# Nanobody substitutions against acetylglutamate kinase

Target, bacterial acetylglutamate kinase: MVSPELFADFAKDIFLMHRIGIRPVVIHGGGPQIGHWLERIGKESEFVDGRRVTDAETLEIAQMVLLGKVNSQIVTALNAFGPVAVGLSGTDATMLEVEPHGDALGFVGSVTKVNPALVNRTLANDMIPVVATIGADSEGQIYNINADDAATAIAQALGAEKLIFLSDVPGVLRDVDQPESLINKLTVDEALDLIEDGTIAGGMVPKVLGCISSLEHGVGSAHLIDGRVPHVLLLELLTSAGVGTMIMKGTR

Starting nanobody, numbered sequentially along the chain: QVQLVESGGGLVQAGGSLRLSCAASGRTASIYAMGWFRQAPGKEREFVAAILWYEDSTYYADSVKGRFTISRDNAKNTVYLQMNSLKPEDTAVYYCAASREDRGLRDSSYYNYWGQGTQVTVSS

Predicted structure:
């Protein structure tokens, strides 16, 4: 979570989008908040490729933080503008079925199936679903799920018009030292070309590949935007140029 | 299109080792993961191992954990399967596969591209 002022702007913008007929679904993680509580109990975190290695104790803290703190804060912030938000988790109605993500991360999950009925019914009742990213396997074991991975899977299952990732980067830059080099629109093929030539590198590669995957499964467009920019959602969705990077299936 | 070519199969005695290679060509930037499956005569194709192309996450079937190691060389667009302590039960055609997905990697239906397969035979 960023500053309280920026968080309030985010909630107001989502509420406004809801009021004008957009049907938003909010998917959230809680890495920094989970880390804070692990530190308070004296537990050190190990990370592999940006993912927290999650034993049973870490999972317990993650569940409590995601469901009891982060989800509630988002729901409460949205409901300050009207009674529209409802907190859900990926375990509700078996929404997110998972398997272990690799063999070395413990209770970190990869989504194998999305059951979208609860989300669809919530949207049909003119409400904003706010989904915490936990899921379960067929044996009932709970797993923590990366928020970007969960959002990608849910968007695919819903056939979402737009998938929007808020992060701490502005989008795809031709030159990471030049903010004006931001690329506002990319086709799938152009994005792949930029990966091949090294312009898109490092941690941006899996983000872009996730966007491409969602487009191949029927999502209309995918957007990478800087969550630190005030009103970034409105700027991206309501202006023709936008303020981030939109990836879309290309015309050939 | 991505094309996959396996090599390294053959005949080996039980307890021996083989290293399989799979080279990818074509539109390889689209590859999110690569994996190995195997199919013995009269049996269904089964998962062996997988690796994410942009992370160090690896996946193994329980039957091969501790004996097989999957690795990758991104510069050569190649994935390897080091098979140690081979058993007659490991006899199968081994298929290389590539996926545009970072999930479901233990399930063959998530893989978009397949090689022709290479025979591995383990004799007693």
């Amino acid at each position: 979570m960023v500053s309280p002022e920026l968080f309030a702007d985010f909630a107001k913008d989502i509420f406004l989008m809801h009021r004008i007929g957009i049907r938003p679904v909010v998917i959230h993680g809680g890495g920094p908040q989970i880390g804070h509580w692990l530190e308070r109990i004296g537990k050190e975190s190990e990370f592999v490729d940006g993912r927290r290695v999650t034993d049973a104790e870490t999972l317990e803290i993650a569940q409590m933080v995601l469901l009891g703190k982060v989800n509630s804060q988002i729901v409460t912030a949205l409901n300050a503008f009207g009674p529209v938000a409802v907190g859900l988790s990926g375990t509700d109605a078996t929404m997110l079925e998972v398997e272990p993500h690799g063999d070395a991360l413990g209770f970190v999950g990869s989504v194998t199936k999305v059951n979208p009925a609860l989300v669809n019914r919530t949207l049909a009742n003119d409400m904003i679903p706010v989904v915490a990213t936990i899921g379960a396997d067929s044996e009932g074991q709970i797993y923590n799920i990366n928020a970007d991975d969960a959002a990608t899977a849910i968007a695919q299952a819903l056939g979402a018009e737009k998938l929007i990732f808020l992060s701490d980067v502005p989008g795809v830059l031709r030159d990471v030292d030049q903010p004006e080099s931001l690329i506002n629109k990319l086709t799938v093929d152009e994005a792949l070309d930029l990966i091949e030539d090294g312009t898109i590198a490092g941690g941006m590669v899996p983000k872009v590949l996730g966007c491409i995957s969602s487009l191949e499964h029927g999502v209309g467009s995918a957007h990478l935007i800087d969550g630190r920019v005030p009103h970034v959602l409105l700027l991206e969705l309501l202006t023709s140029a936008g303020v981030g990077t939109m990836i879309m299936k290309g015309t050939r | 299109q991505v094309q996959l070519v396996e090599s390294g199969g053959g005949l080996v005695q039980a307890g021996g080792s083989l290293r399989l290679s799979c080279a990818a060509s074509g539109r390889t930037a689209s590859i999110y993961a690569m994996g190995w499956f195997r199919q013995a005569p009269g049996k269904e194709r089964e998962f062996v191992a997988a690796i994410l192309w942009y992370e160090d996450s690896t996946y193994y079937a329980d039957s091969v954990k501790g004996r097989f190691t999957i690795s990758r060389d991104n510069a050569k667009n190649t994935v390897y399967l080091q098979m140690n302590s081979l058993k007659p039960e490991d006899t199968a055609v081994y298929y290389c596969a590539a996926s545009r997905e970072d999930r479901g990697l233990r399930d063959s239906s998530y893989y978009n591209y397949w090689g022709q397969g290479t025979q591995v035979t383990v004799s007693s």

All structures and binding outcomes here were predicted by computer, not measured.

## 1. R106T

R106T, in CDR3, scored far below the starting design, the initial reference. The arginine had formed salt bridges with target E99 and D103 and hydrogen-bonded to the P100 backbone. The mutant could not be placed reliably, perhaps because short, neutral threonine could not span these acidic residues.

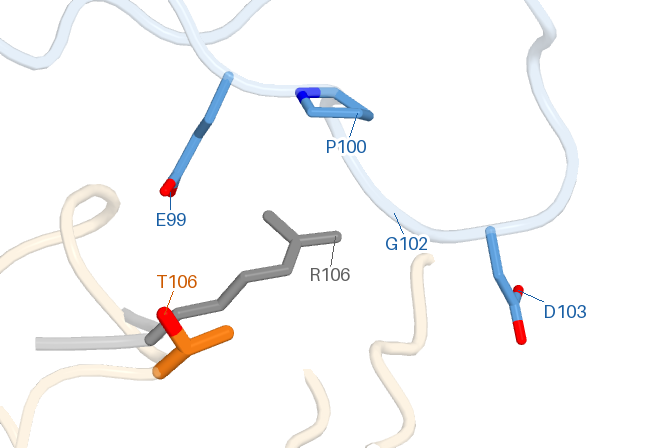
R106T beside target E99, P100 and D103, with the old side chain gray, the new one orange and target residues blue. In every panel, a dashed line is a polar contact in that particular model; the text follows the consensus of the predictions, so the two can differ.

## 2. R27W

The calculation strongly disfavored R27W in CDR1. Arginine had paired with target D189, D193 and E196 and rested against L192. Tryptophan offered this acidic helical patch no countercharge, a likely reason that no dependable binding mode emerged.

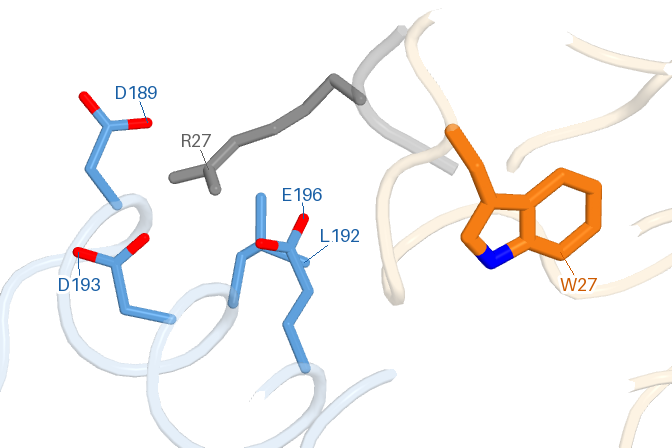
R27W laid onto the earlier pose, near target D189, L192, D193 and E196.

## 3. E101Y

E101Y, in CDR3, fell far below the reference. The glutamate had hydrogen-bonded to target S213 and H217. With tyrosine the complex was uncertain, suggesting that the bulky ring was a poor replacement for the carboxylate.

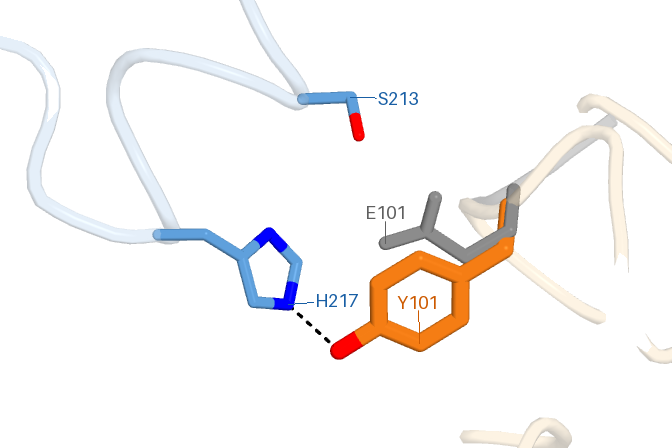
E101Y with target S213 and H217.

## 4. E55Y

E55Y, in CDR2, scored level with the reference and was not kept. Glutamate had formed a salt bridge with target R51 and a hydrogen bond with H101, but lay near the like-charged D49. Tyrosine packed against target D49 and P206, while binder S57 gained hydrogen bonds to D49. Gains and losses apparently balanced.

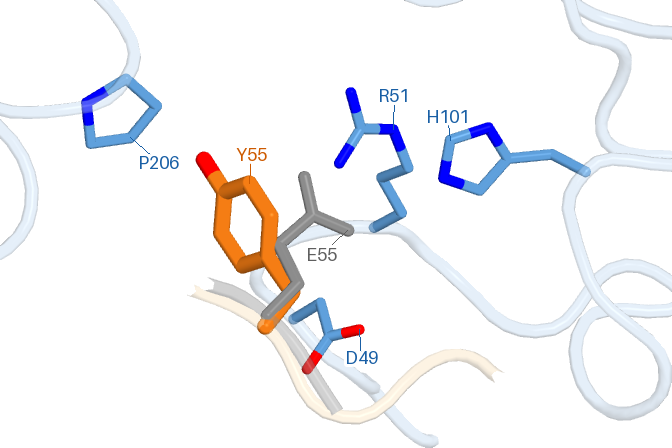
E55Y among target D49, R51, H101 and P206.

## 5. S57R

S57R, also in CDR2, was heavily disfavored. Serine had only grazed target H101 and L105, so its contacts did not explain why the mutant lacked a credible pose. Arginine may have been too large for the space.

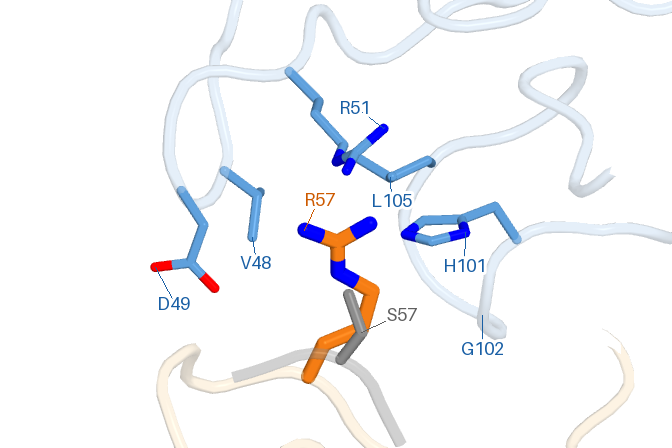
S57R near target D49, R51, H101 and L105.

## 6. L105Y and R106T

Together, the CDR3 substitutions L105Y and R106T scored below the reference. Like the leucine, Y105 only brushed the target. T106 hydrogen-bonded to target E99, but the arginine's salt bridges were gone, and binder E101 lost its bond to target S213. The drop was smaller than with R106T alone, so Y105 seemed to compensate partly, though its slight contacts did not show how.

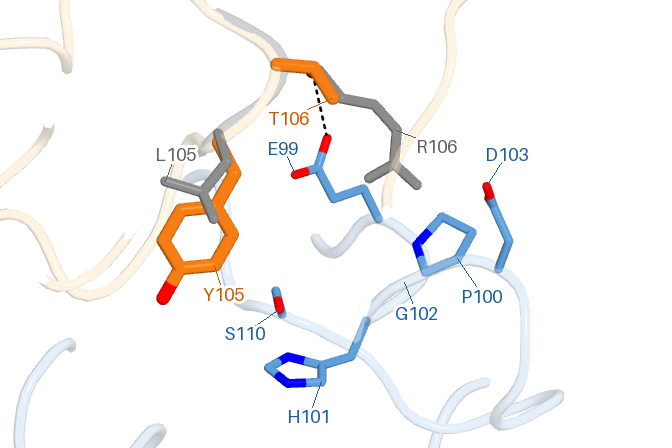
L105Y and R106T near target E99, D103 and S110.

## 7. A29L and Y32D

The CDR1 pair A29L and Y32D was strongly disfavored. Alanine had sat against target I195 and E196, while tyrosine had covered P206 and L209 and hydrogen-bonded to the P206 backbone. No reliable complex was obtained. Crowding by leucine or a carboxylate on a nonpolar surface could each have been responsible.

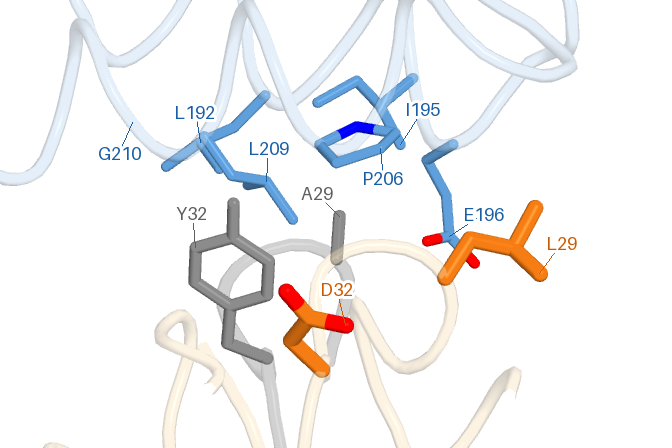
A29L and Y32D with target I195, E196, P206 and L209.

## 8. R100S

R100S, in CDR3, scored below the reference. Arginine had packed against target E216 and formed a salt bridge with it, whereas serine scarcely reached it. Binder S30, E101 and R103 also lost contacts, suggesting that the charge pair had helped seat the wider interface.

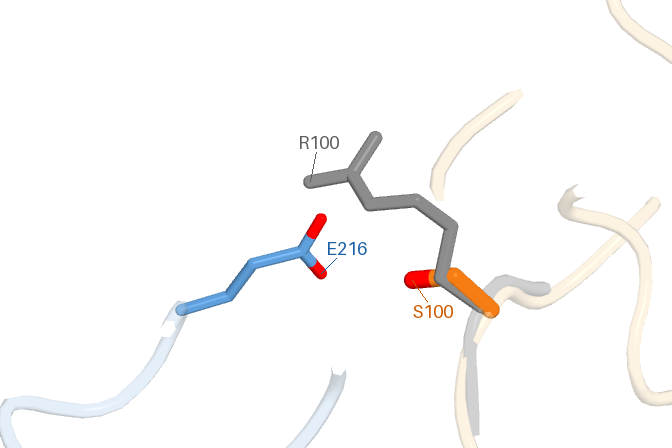
R100S opposite target E216.

## 9. D102Y

The calculation was indifferent to D102Y in CDR3, and the reference stayed. Aspartate had lain near target D149, another negative charge. Tyrosine packed against D149 and T152 and hydrogen-bonded to the D149 backbone. Binder R100 stopped packing against target E216, possibly offsetting these gains.

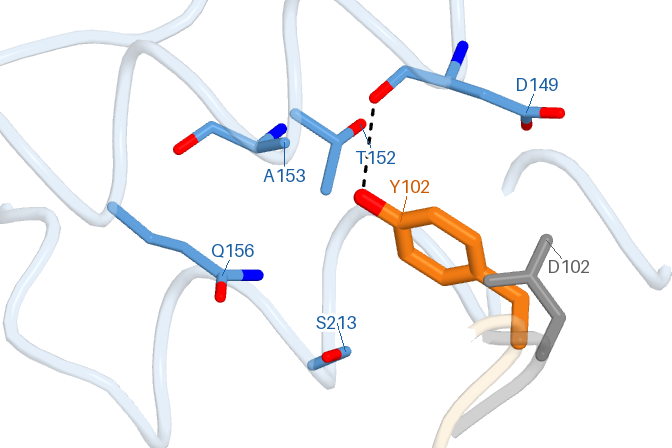
D102Y beside target D149 and T152.

## 10. Y32R

Y32R, in CDR1, scored far above the reference and replaced it. Arginine kept the packing against target L209, presumably through its aliphatic stem, but gave up tyrosine's contacts with P206. Binder R100 and R106 also lost interactions, and binder E101 now lay near the like-charged target E216. The contacts did not account for the improvement.

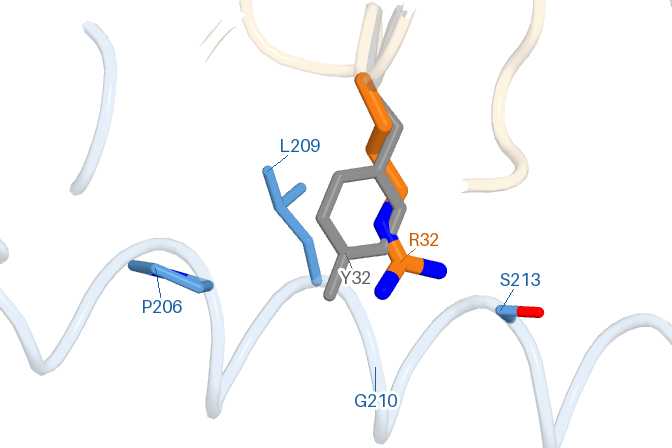
Y32R with target P206, L209 and G210.

## 11. R32W and D102N

R32W with D102N was favored over the Y32R reference, and both substitutions were carried forward. Where arginine had packed only against target L209, tryptophan covered P206, L209 and G210, a surface suited to a broad ring. Asparagine replaced the like-charge pairing with target D149 by a hydrogen bond. Both changes were chemically plausible gains, but neither was tested alone.

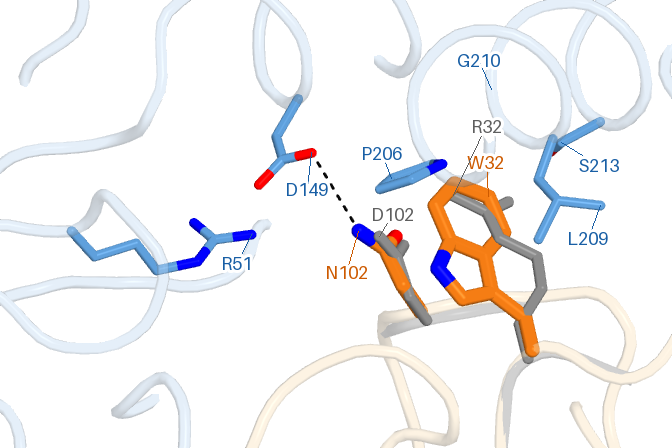
R32W and D102N with target D149, P206, L209 and G210.

## 12. R27F and L52S

Combining R27F with L52S in CDR2 gave a mutant far below the new reference. Neither new residue held a lasting contact, so the salt bridges to target D189, D193 and E196 vanished along with leucine's packing against H101. Binder N102 also lost its bond to target D149. The result echoed R27W, although L52S may have contributed.

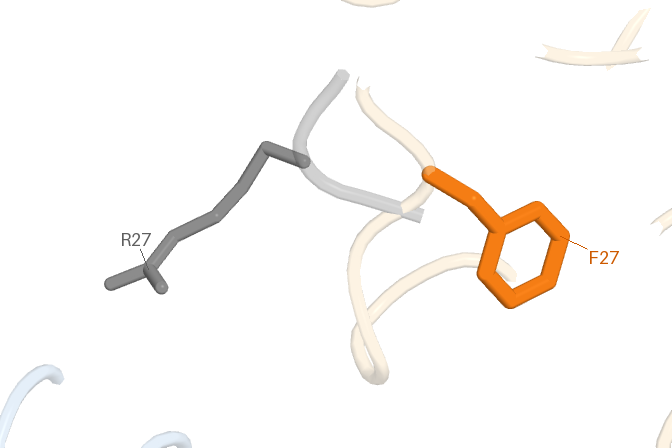
R27F, with the old binder laid onto the new pose and no target residue close enough to draw.

## 13. R100K

R100K scored about the same as the reference and was not adopted. Lysine lost arginine's packing but preserved the salt bridge to target E216. Set beside R100S, this suggested that a long, positive side chain was what mattered here.

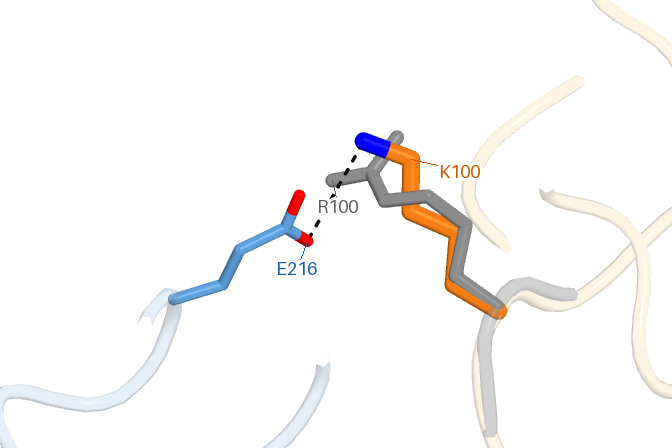
R100K opposite target E216.

## 14. S30K and Y59R

S30K in CDR1 with Y59R in CDR2 was neither favored nor disfavored, and the reference stood. Lysine packed against target L192, as serine had. Arginine traded tyrosine's packing on target H101 and G102, and its backbone bond to G102, for a bond to the H101 backbone. Small gains at binder E55, S57 and R106 may have compensated.

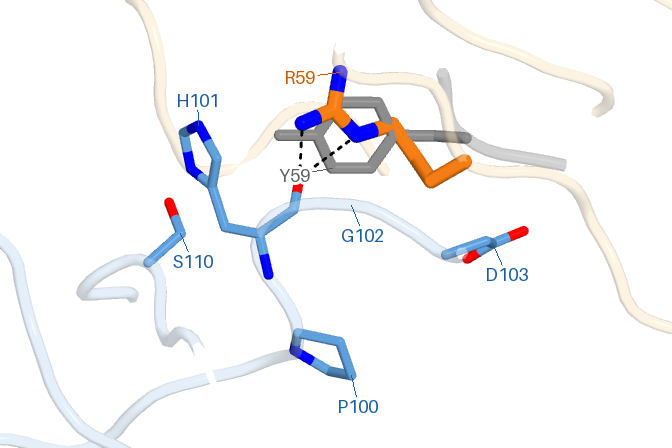
Y59R near target H101 and G102.

## The final design and what the target favors

The best design was mutant 11, which carried Y32W and D102N relative to the start and scored far above it, with a confidently predicted interface.

Final sequence: QVQLVESGGGLVQAGGSLRLSCAASGRTASIWAMGWFRQAPGKEREFVAAILWYEDSTYYADSVKGRFTISRDNAKNTVYLQMNSLKPEDTAVYYCAASRENRGLRDSSYYNYWGQGTQVTVSS

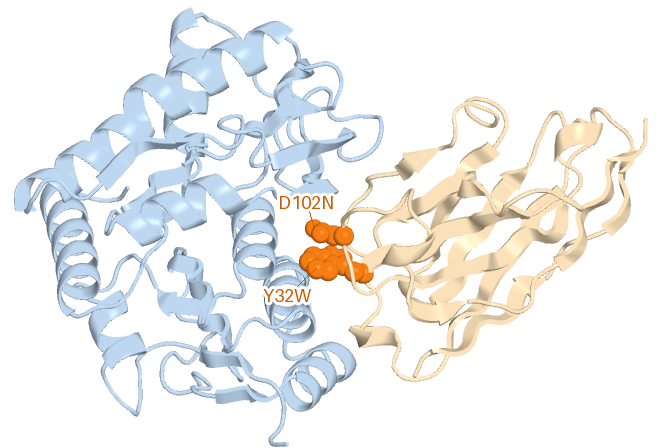
The final complex, with the target pale blue, the binder pale orange and side chains that differ from the start as orange spheres.

The predictions favored positive side chains facing the target's acidic helices: binder R27 against D189, D193 and E196, and arginine or lysine at 100 against E216. At binder position 32, tryptophan or arginine against target L209 featured in the best designs. The final design paired neutral, polar N102 with target D149, though removing the charge with tyrosine had brought no gain.

Binder E101 and R103 supplied hydrogen bonds to target S213 and Q156, Y54 covered V205 and L209, and CDR2 also engaged the loops around target D49 and H101. Binder positions 30, 55 and 59 tolerated the substitutions tried.

The calculation disfavored aromatic residues at 27 and 101, serine at 100, arginine at 57 and the A29L/Y32D pair. It also disfavored threonine at 106 in the starting design, although R106 was not among the final design's contacts.